# Fitting a nanobody to a CapF domain protein

A surface that mixes exposed nonpolar side chains with charged ones poses a chemical problem: a binder must cover the first without leaving the second short of water or a partner. One such site, formed by strands and a C-terminal loop, lies on the capsular polysaccharide assembling protein CapF C-terminal domain-containing protein from the Microgenomates group. All structures and binding outcomes described here were computed, and none was measured in an assay.

Target sequence: MKPALLNPTYIRRDKRGDFFEMLNGSNWENLSYGKMKKGAVIGNHYHKKTYVFFFILSGSATVVTLNVKTSAGDSFTLSDNEGIWFEPYVTHAVVFKKESMFLMGKSIAYDKDNPDTYEYMVVEGK

Starting nanobody: QVQLVESGGGLVQPGRSLRLSCAASGYPLSKFWNAWYRQAPGKQRELVASILDEDFIDYADSVKGRFTISRDNGKNTVYLQMNSLKPEDTAVYYCNVNANGYWGQGTQVTVSS

Here is the predicted structure of the unmutated complex.
């Protein structure tokens, strides 16, 4: 990839924090980063085709996972420079333990008509 | 086999206290999100209190200041201390791990007369 200054292709601002989409349609066809407040919960879904790389740039989060086919679950704490890979059919929730920055890569570009995202809650937010 | 067993429910007068317990076997509660839900007759189940760790504990607005969730990792048990009980707290209370994961059978709490 050539070095270039890029603007976010999508910005969502809400009470949990800010989300920036930086790249859409490459081999990692979606590349995003964000900053989340303590106590924010994101995810609670799985994908049928999409692989997700999730990486804490700074901060800390607990990640709760459940494979919806096997019911196997686990949890992980991520801190600075630690990441996790989500395979298809693994529902996941990321619970931020403090103000954090993260980077996320997805193998498939977002398609609003067929987003490959299926809600399956493992941590209920307030 | 994972089992969650709630206890501590009962009939009490308004203003009194109860402590619910949920003992888990076959599953270490300390690694996961634990919650108490309740369901009154004819109403949807609602989240009452939840705990992931000491830094992530939440309560429904209707119970804040009255209810306290806690966990004893040595006994693999999560608790709900319910103070200043009101008739609107009447419900079946359920212990849960991982939201759509494991559920107990429930314990009845009745606050009346």
């Amino acid at each position: 990839m050539k070095p270039a200054l890029l603007n976010p292709t999508y910005i969502r601002r809400d009470k949990r924090g800010d989300f920036f989409e930086m790249l859409n349609g490459s081999n990692w066809e979606n590349l995003s980063y964000g900053k989340m407040k303590k106590g924010a919960v994101i995810g609670n879904h799985y994908h049928k085709k999409t692989y997700v790389f999730f990486f804490i740039l700074s901060g800390s989060a607990t990640v709760v996972t459940l494979n919806v086919k096997t019911s196997a679950g686990d949890s992980f704490t991520l801190s600075d420079n630690e990441g996790i890979w989500f395979e298809p059919y693994v529902t996941h929730a990321v619970v931020f333990k403090k103000e954090s920055m993260f980077l996320m890569g997805k193998s498939i570009a977002y398609d609003k008509d067929n987003p490959d995202t299926y809600e399956y809650m493992v941590v209920e937010g307030k | 086999q994972v089992q969650l067993v709630e206890s501590g429910g009962g009939l009490v007068q308004p203003g009194r206290s109860l402590r619910l317990s949920c003992a888990a076997s076959g599953y270490p509660l300390s690694k996961f999100w634990n919650a108490w839900y309740r369901q009154a007759p004819g109403k949807q189940r609602e989240l009452v209190a939840s705990i992931l760790d000491e830094d992530f504990i939440d309560y429904a607005d209707s119970v804040k200041g009255r209810f306290t969730i806690s966990r004893d990792n040595g006994k693999n048990t999560v608790y709900l201390q319910m103070n200043s009980l009101k008739p609107e707290d009447t419900a079946v209370y359920y212990c849960n791990v991982n939201a759509n994961g494991y559920w107990g059978q429930g314990t009845q709490v009745t606050v009346s007369s």

Numbering runs sequentially along each chain and follows no antibody scheme. Target residues are labelled as such, and all others belong to the binder, whose variable loops are CDR1, CDR2 and CDR3. Each variant was made from, and compared with, the best design so far, called the parent.

## CDR2 and the target's strands

After Tyr59Phe, the binder was predicted to hold the target about as tightly as the parent did. This CDR2 residue made no steady target contact with or without its hydroxyl group, which probably explained the indifference. Tyr59 was retained.

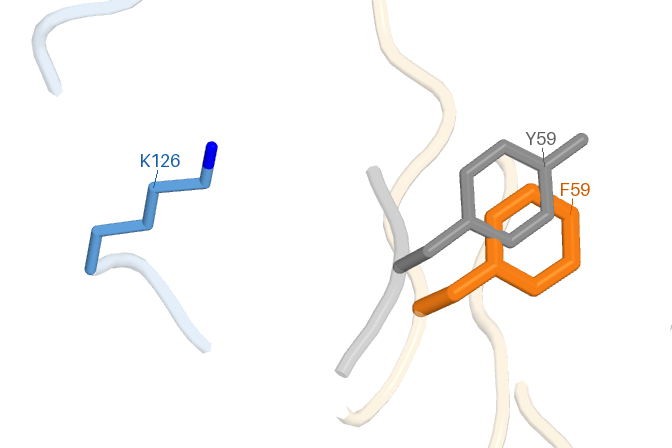
Tyr59Phe is shown with target Lys126, with the old side chain in gray, the new one in orange and the target residue in blue. Only one of the repeated predictions is pictured each time, with dashes for its possible hydrogen bonds; only those that persist from model to model count as bonds in the text.

Phe56Val registered as a predicted loss of affinity and was set aside. In the parent, this CDR2 ring lay against target Val41, Val95 and Val123, whereas the variant could not be placed reliably. Valine is also hydrophobic, but was probably too short to span that patch.

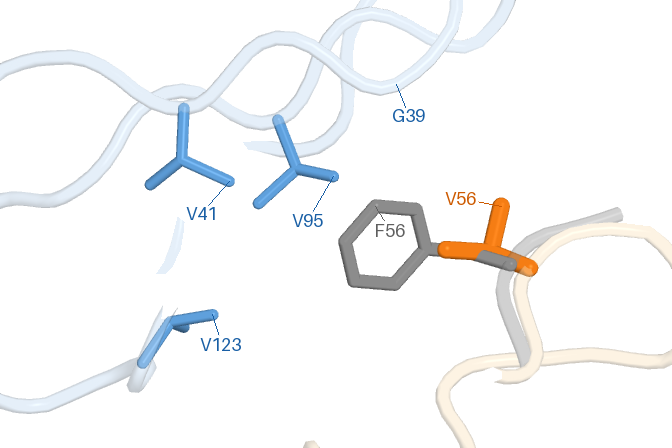
Phe56Val is laid onto the parent's pose with target Val41, Val95 and Val123.

Incorporating Leu52Arg + Phe56Met was predicted to reduce affinity, so the parent stood. Leu52 in CDR2 had rested on target Thr62 and Val95, and the variant had no dependable binding geometry. A charge on this largely nonpolar surface, a flexible chain replacing the rigid ring, or both could have been responsible.

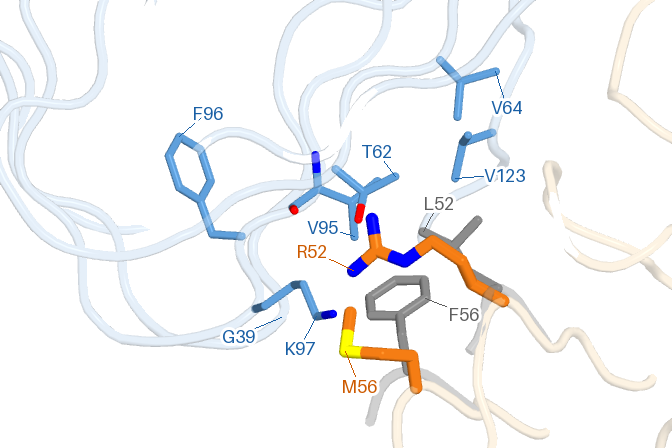
Leu52Arg + Phe56Met is laid onto the parent's pose with target Thr62, Val64, Val95 and Val123.

## CDR3, its neighbours and the target's C-terminal loop

Introducing Asn98Leu + Ala99Val into CDR3 raised the predicted affinity, and this variant became the parent. Asn98 had only grazed target Val64, Met121 and Val122, whereas leucine settled against target Val122. Val99 kept alanine's contacts with target Met121 and Val122 and also reached target Val123 and Glu124. Together the changes probably buried more of this mostly hydrophobic stretch.

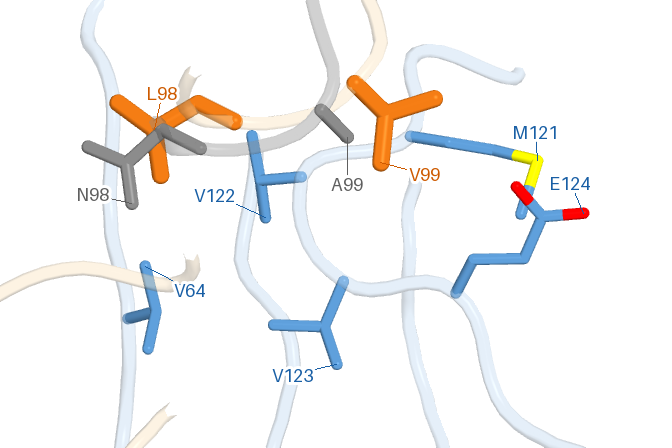
Asn98Leu + Ala99Val is shown with target Val64 and Met121 through Glu124.

Modelled binding after Leu98Ala was far worse than that of the parent, and leucine stayed. With the side chain that had covered target Val122 cut to a methyl group, no convincing complex emerged. This isolated change suggested that leucine's bulk mattered.

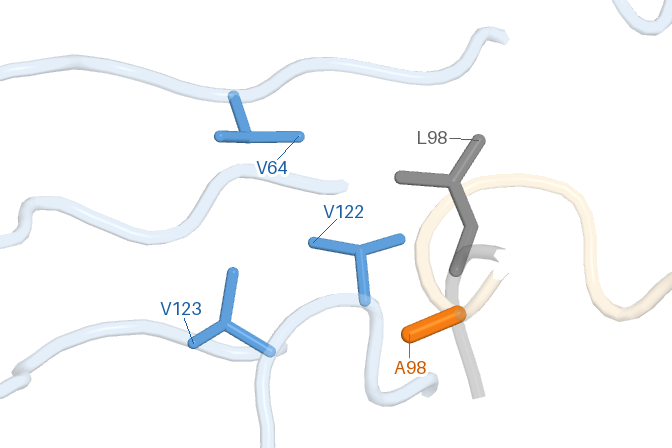
Leu98Ala is laid onto the parent's pose with target Val64, Val122 and Val123.

After Lys31Asp + Tyr102Phe, the binder was expected to hold on about as tightly as the parent, which was kept. Reversing the charge in CDR1 removed a salt bridge to target Asp74 but spared a backbone hydrogen bond to target Ser75. In CDR3, Phe102 pressed on target Ser71, which tyrosine had only brushed, while Val99 lost contact with target Glu124. Either the salt bridge contributed little or gains offset losses.

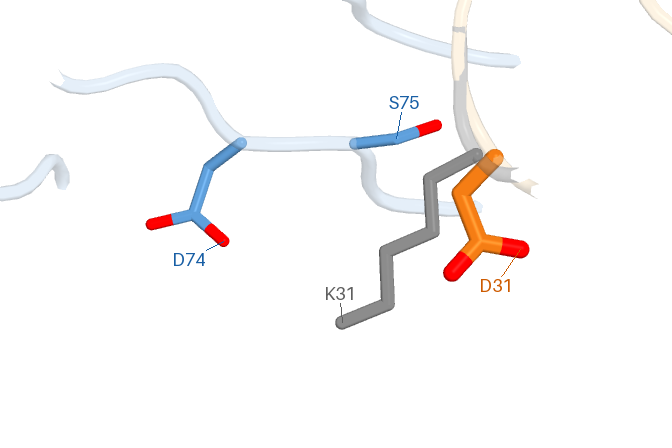
Lys31Asp is shown with target Asp74 and Ser75.

Trp33Leu + Leu52Val + Asn100Met signalled a large predicted loss of affinity and was dropped. Trp33 in CDR1 had covered target Val123 and Glu124, and Leu52 had met target Thr62, Val64 and Val95. Asn100 in CDR3 had formed hydrogen bonds with target Tyr120 and Met121. The variant's placement was uncertain, but shrinking two hydrophobic side chains could have left gaps.

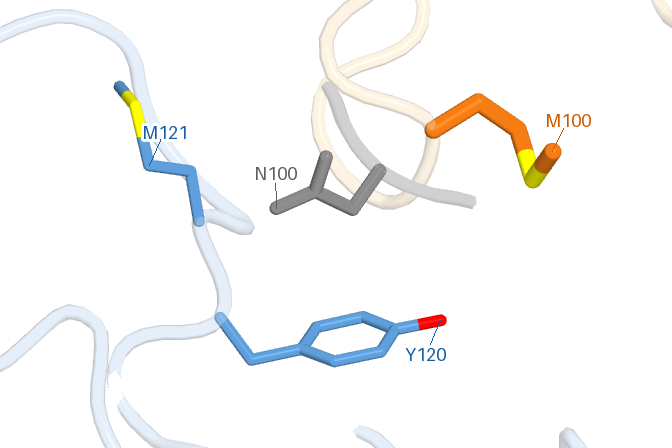
Asn100Met is shown with target Tyr120 and Met121.

Incorporating Asp58Ala + Leu98Ile + Gly101Ile sharply reduced the computed affinity, and none of the changes was kept. They removed a CDR2 salt bridge to target Lys126, reshaped the side chain on target Val122, and added bulk where glycine had skimmed target Tyr120. Without a reliable structure, these possible costs could not be separated.

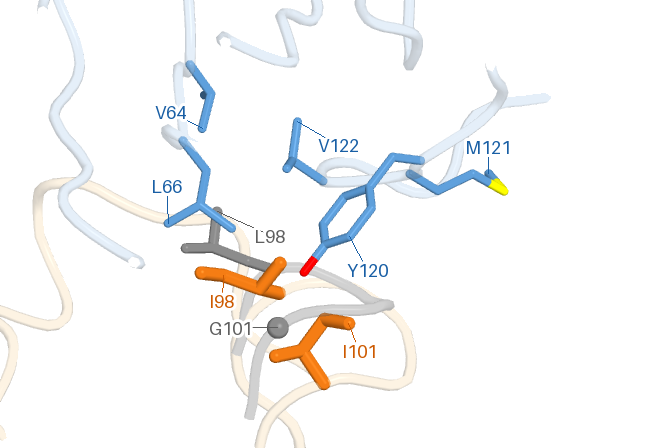
Leu98Ile + Gly101Ile is shown with target Val64, Leu66, Tyr120 and Val122.

Introducing Gly101Ala raised the predicted affinity and gave a new parent. Alanine kept the faint CDR3 contact with target Tyr120 and added another with target Leu66, which hardly explained the gain. Because alanine restricts the backbone more than glycine does, it may have steadied the loop.

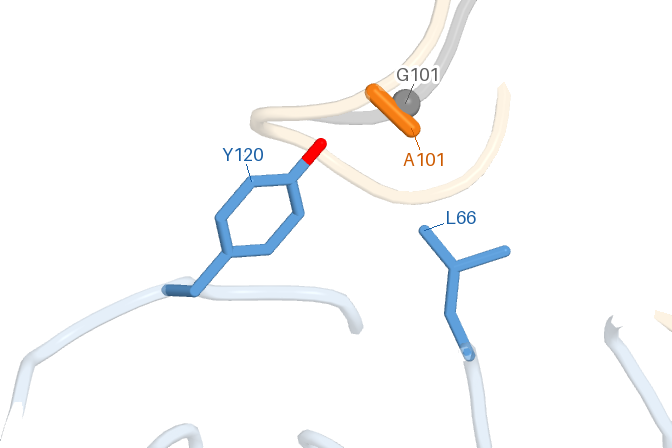
Gly101Ala is shown with target Leu66 and Tyr120.

## The three binder loops across the site

Predicted binding after Asp53Tyr + Phe56Tyr + Ala101Tyr was far worse than that of the parent, which remained in place. Asp53 in CDR2 had paired with target Lys97, Phe56 had lain on target Val95, and Ala101 had sat lightly by target Leu66 and Tyr120. The variant found no credible fit, perhaps through crowding or loss of the charge pair.

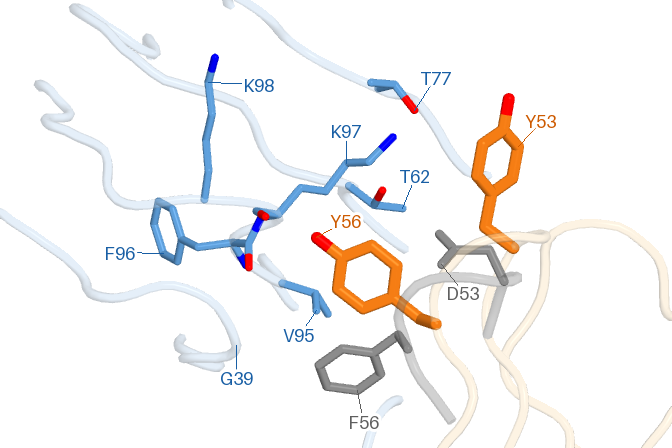
Asp53Tyr + Phe56Tyr is shown with target Thr62, Val95 and Lys97.

After Phe32Thr + Asn100Thr + Tyr102Phe, the binder was predicted to hold the target more tightly than the parent did, and all three changes were carried forward. In CDR1, Thr32 gave up the ring's contacts with target Gly73 and Asp74. Thr100, like asparagine, lay against target Tyr120 and hydrogen-bonded to the backbone of target Met121, although a backbone bond to target Tyr120 disappeared. Phe102 only brushed target Ser71, while Phe56 regained target Val123. The contacts did not single out a cause.

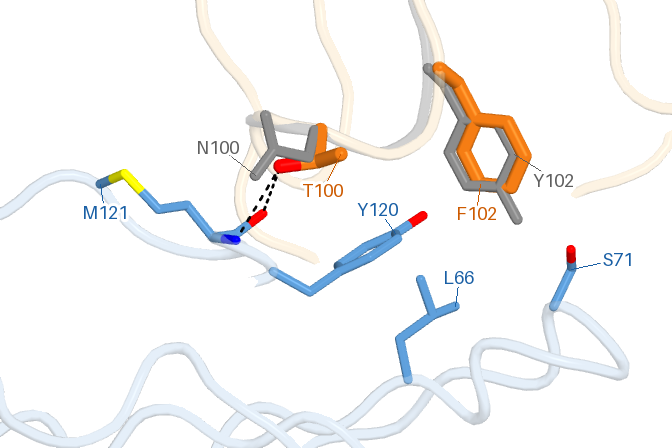
Asn100Thr + Tyr102Phe is shown with target Leu66, Ser71, Tyr120 and Met121.

Tyr27Lys + Phe56Ile came out as a predicted loss of affinity and was discarded. Tyr27 in CDR1 had hydrogen-bonded to the backbone of target Ser71 and Gly73, which lysine scarcely reached. Ile56 met target Val95 and Lys97 but no longer covered target Val41 and Val123, and the Lys31 salt bridge was lost. Either loop could have accounted for the decline.

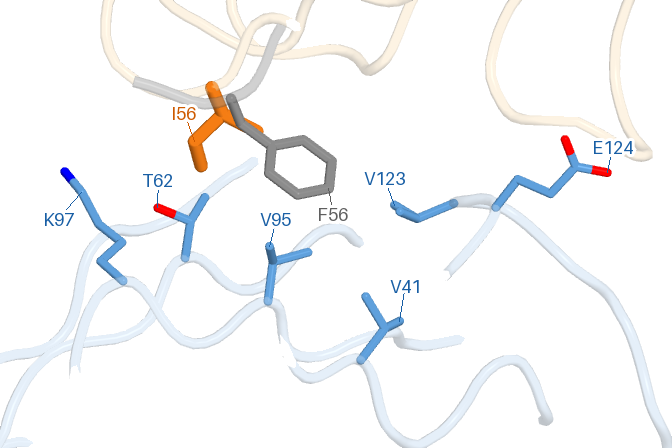
Phe56Ile is shown with target Val41, Val95, Lys97 and Val123.

Incorporating Asp55Lys + Leu98Ile + Val99Ile was predicted to reduce affinity greatly, leaving the parent unchanged. Asp55 in CDR2 had formed a salt bridge with target Lys97, which a lysine would tend to repel. The isoleucines may also have fitted poorly along target Met121 through Glu124, although no trustworthy structure was available to show this.

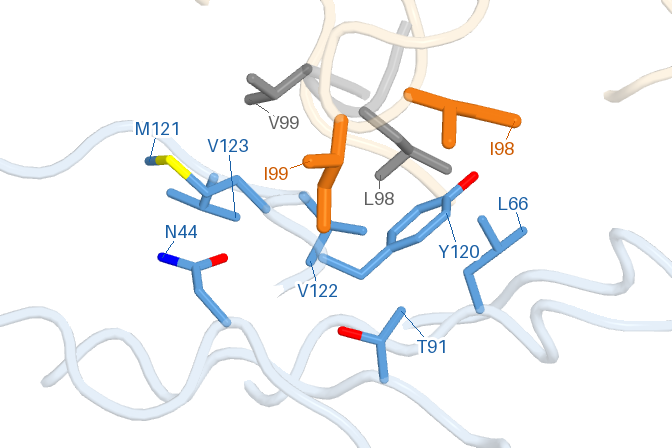
Leu98Ile + Val99Ile is laid onto the parent's pose with target Tyr120 through Val123.

Introducing Val99Ala left the predicted affinity about the same, and valine was retained. Alanine still touched target Met121 and Val122 but not target Val123 or Glu124. The Lys31 salt bridge and the contact of Phe56 with target Val123 also lapsed. This tolerance suggested that Leu98 had supplied most of the earlier gain from Asn98Leu + Ala99Val, although the surrounding sequence had since changed.

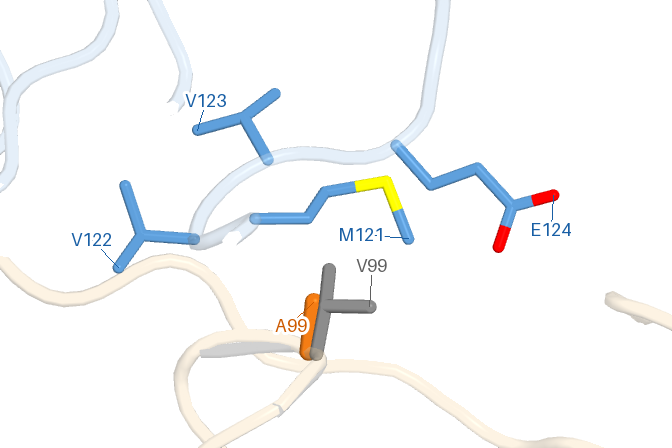
Val99Ala is shown with target Met121 through Glu124.

Computed binding after Phe56Tyr + Thr100Val + Ala101Val was far worse than that of the parent, and the variant was rejected. Tyr56 kept target Val95 but lost target Val41 and Val123. Val100 preserved the main-chain pairing with target Met121 but, lacking a hydroxyl group, lost threonine's additional hydrogen bond there. Val101 made firmer contact with target Leu66, and the Lys31 salt bridge disappeared. Adding a hydroxyl at a nonpolar patch and removing one from a polar partner may both have been costly.

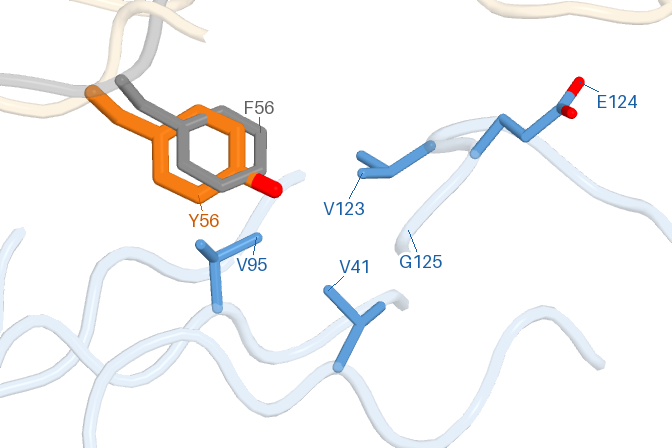
Phe56Tyr is shown with target Val41, Val95 and Val123.

After Phe56Ile + Leu98Phe + Thr100Leu, the binder was expected to hold on far more loosely than the parent, which was kept. The changes took the ring off the target's valine patch, enlarged the side chain on target Val122, and removed the hydroxyl beside target Met121. Any of these might explain why no well-defined complex was predicted.

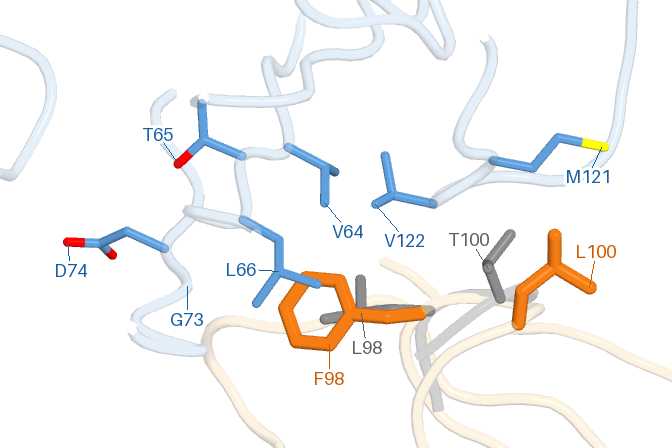
Leu98Phe + Thr100Leu is shown with target Val64, Leu66, Met121 and Val122.

## The charged rim

Asp58Tyr registered as a large predicted loss of affinity and was not adopted. In this parent, Asp58 only grazed target Lys126, so the contacts did not explain why the variant lacked a reliable placement. The ring may have been too bulky, or the negative charge may have helped at a distance.

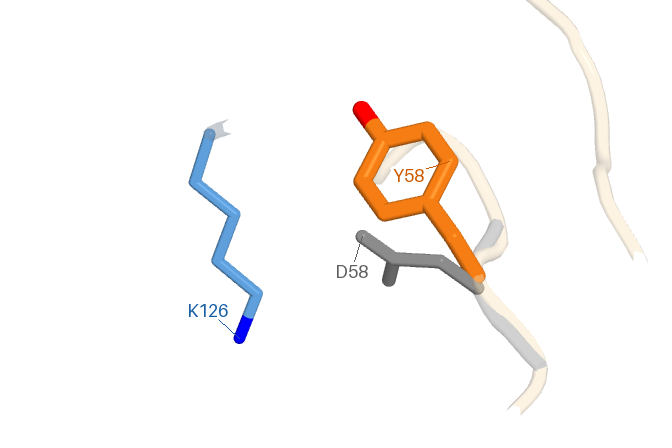
Asp58Tyr is laid onto the parent's pose with target Lys126.

Incorporating Lys31Leu + Val99Ser was predicted to reduce affinity, and the parent stood. Leu31 kept the backbone bond to target Ser75 but could not pair with target Asp74. Ser99 lost target Val123 and hydrogen-bonded to target Glu124, while framework Tyr37 lost its hydrogen bond and packing with that glutamate. Tyr27 gained contact with target Leu66. Since earlier variants had tolerated losing the salt bridge or shrinking residue 99, competition between serine and Tyr37 was a plausible cause.

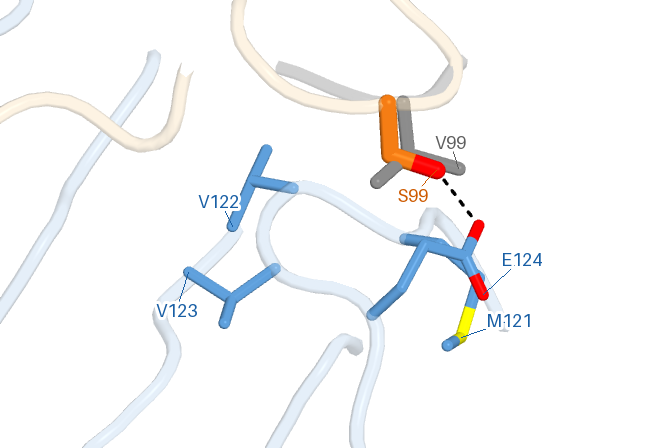
Val99Ser is shown with target Met121 through Glu124.

## The interface as a whole

The best design carried Phe32Thr + Asn98Leu + Ala99Val + Asn100Thr + Gly101Ala + Tyr102Phe. Its predicted binding was far better than that of the starting nanobody, and its interface was modelled with moderate confidence.

Final nanobody: QVQLVESGGGLVQPGRSLRLSCAASGYPLSKTWNAWYRQAPGKQRELVASILDEDFIDYADSVKGRFTISRDNGKNTVYLQMNSLKPEDTAVYYCNVLVTAFWGQGTQVTVSS

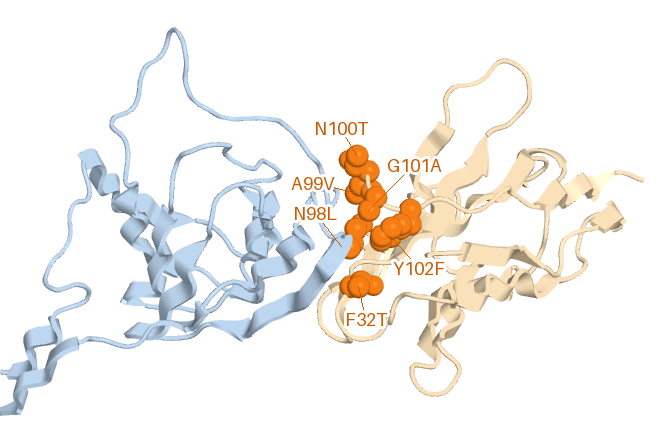
The final complex is shown with the target in pale blue, the binder in pale orange and the side chains that differ from the start as orange spheres.

The predictions favored a CDR3 lying along target Tyr120 through Glu124, with leucine at 98, valine or alanine at 99, a compact hydrogen-bonding side chain at 100 and alanine at 101. In CDR2 they favored Leu52 and the unsubstituted ring of Phe56 over the target's valines, with acidic residues near target Lys97 and Lys126. Trp33, Tyr37 and Leu47 surrounded target Glu124, and Tyr27 bonded to a target strand, while the Lys31 salt bridge appeared dispensable.

The clearest changes to avoid, each predicted to weaken binding on its own, were shrinking Leu98 to alanine, shrinking Phe56 to valine and replacing Asp58 with tyrosine. Nonpolar residues at 100, anything larger than alanine at 101, and isoleucine or phenylalanine at 98 were also disfavored, though they were seen only alongside other changes.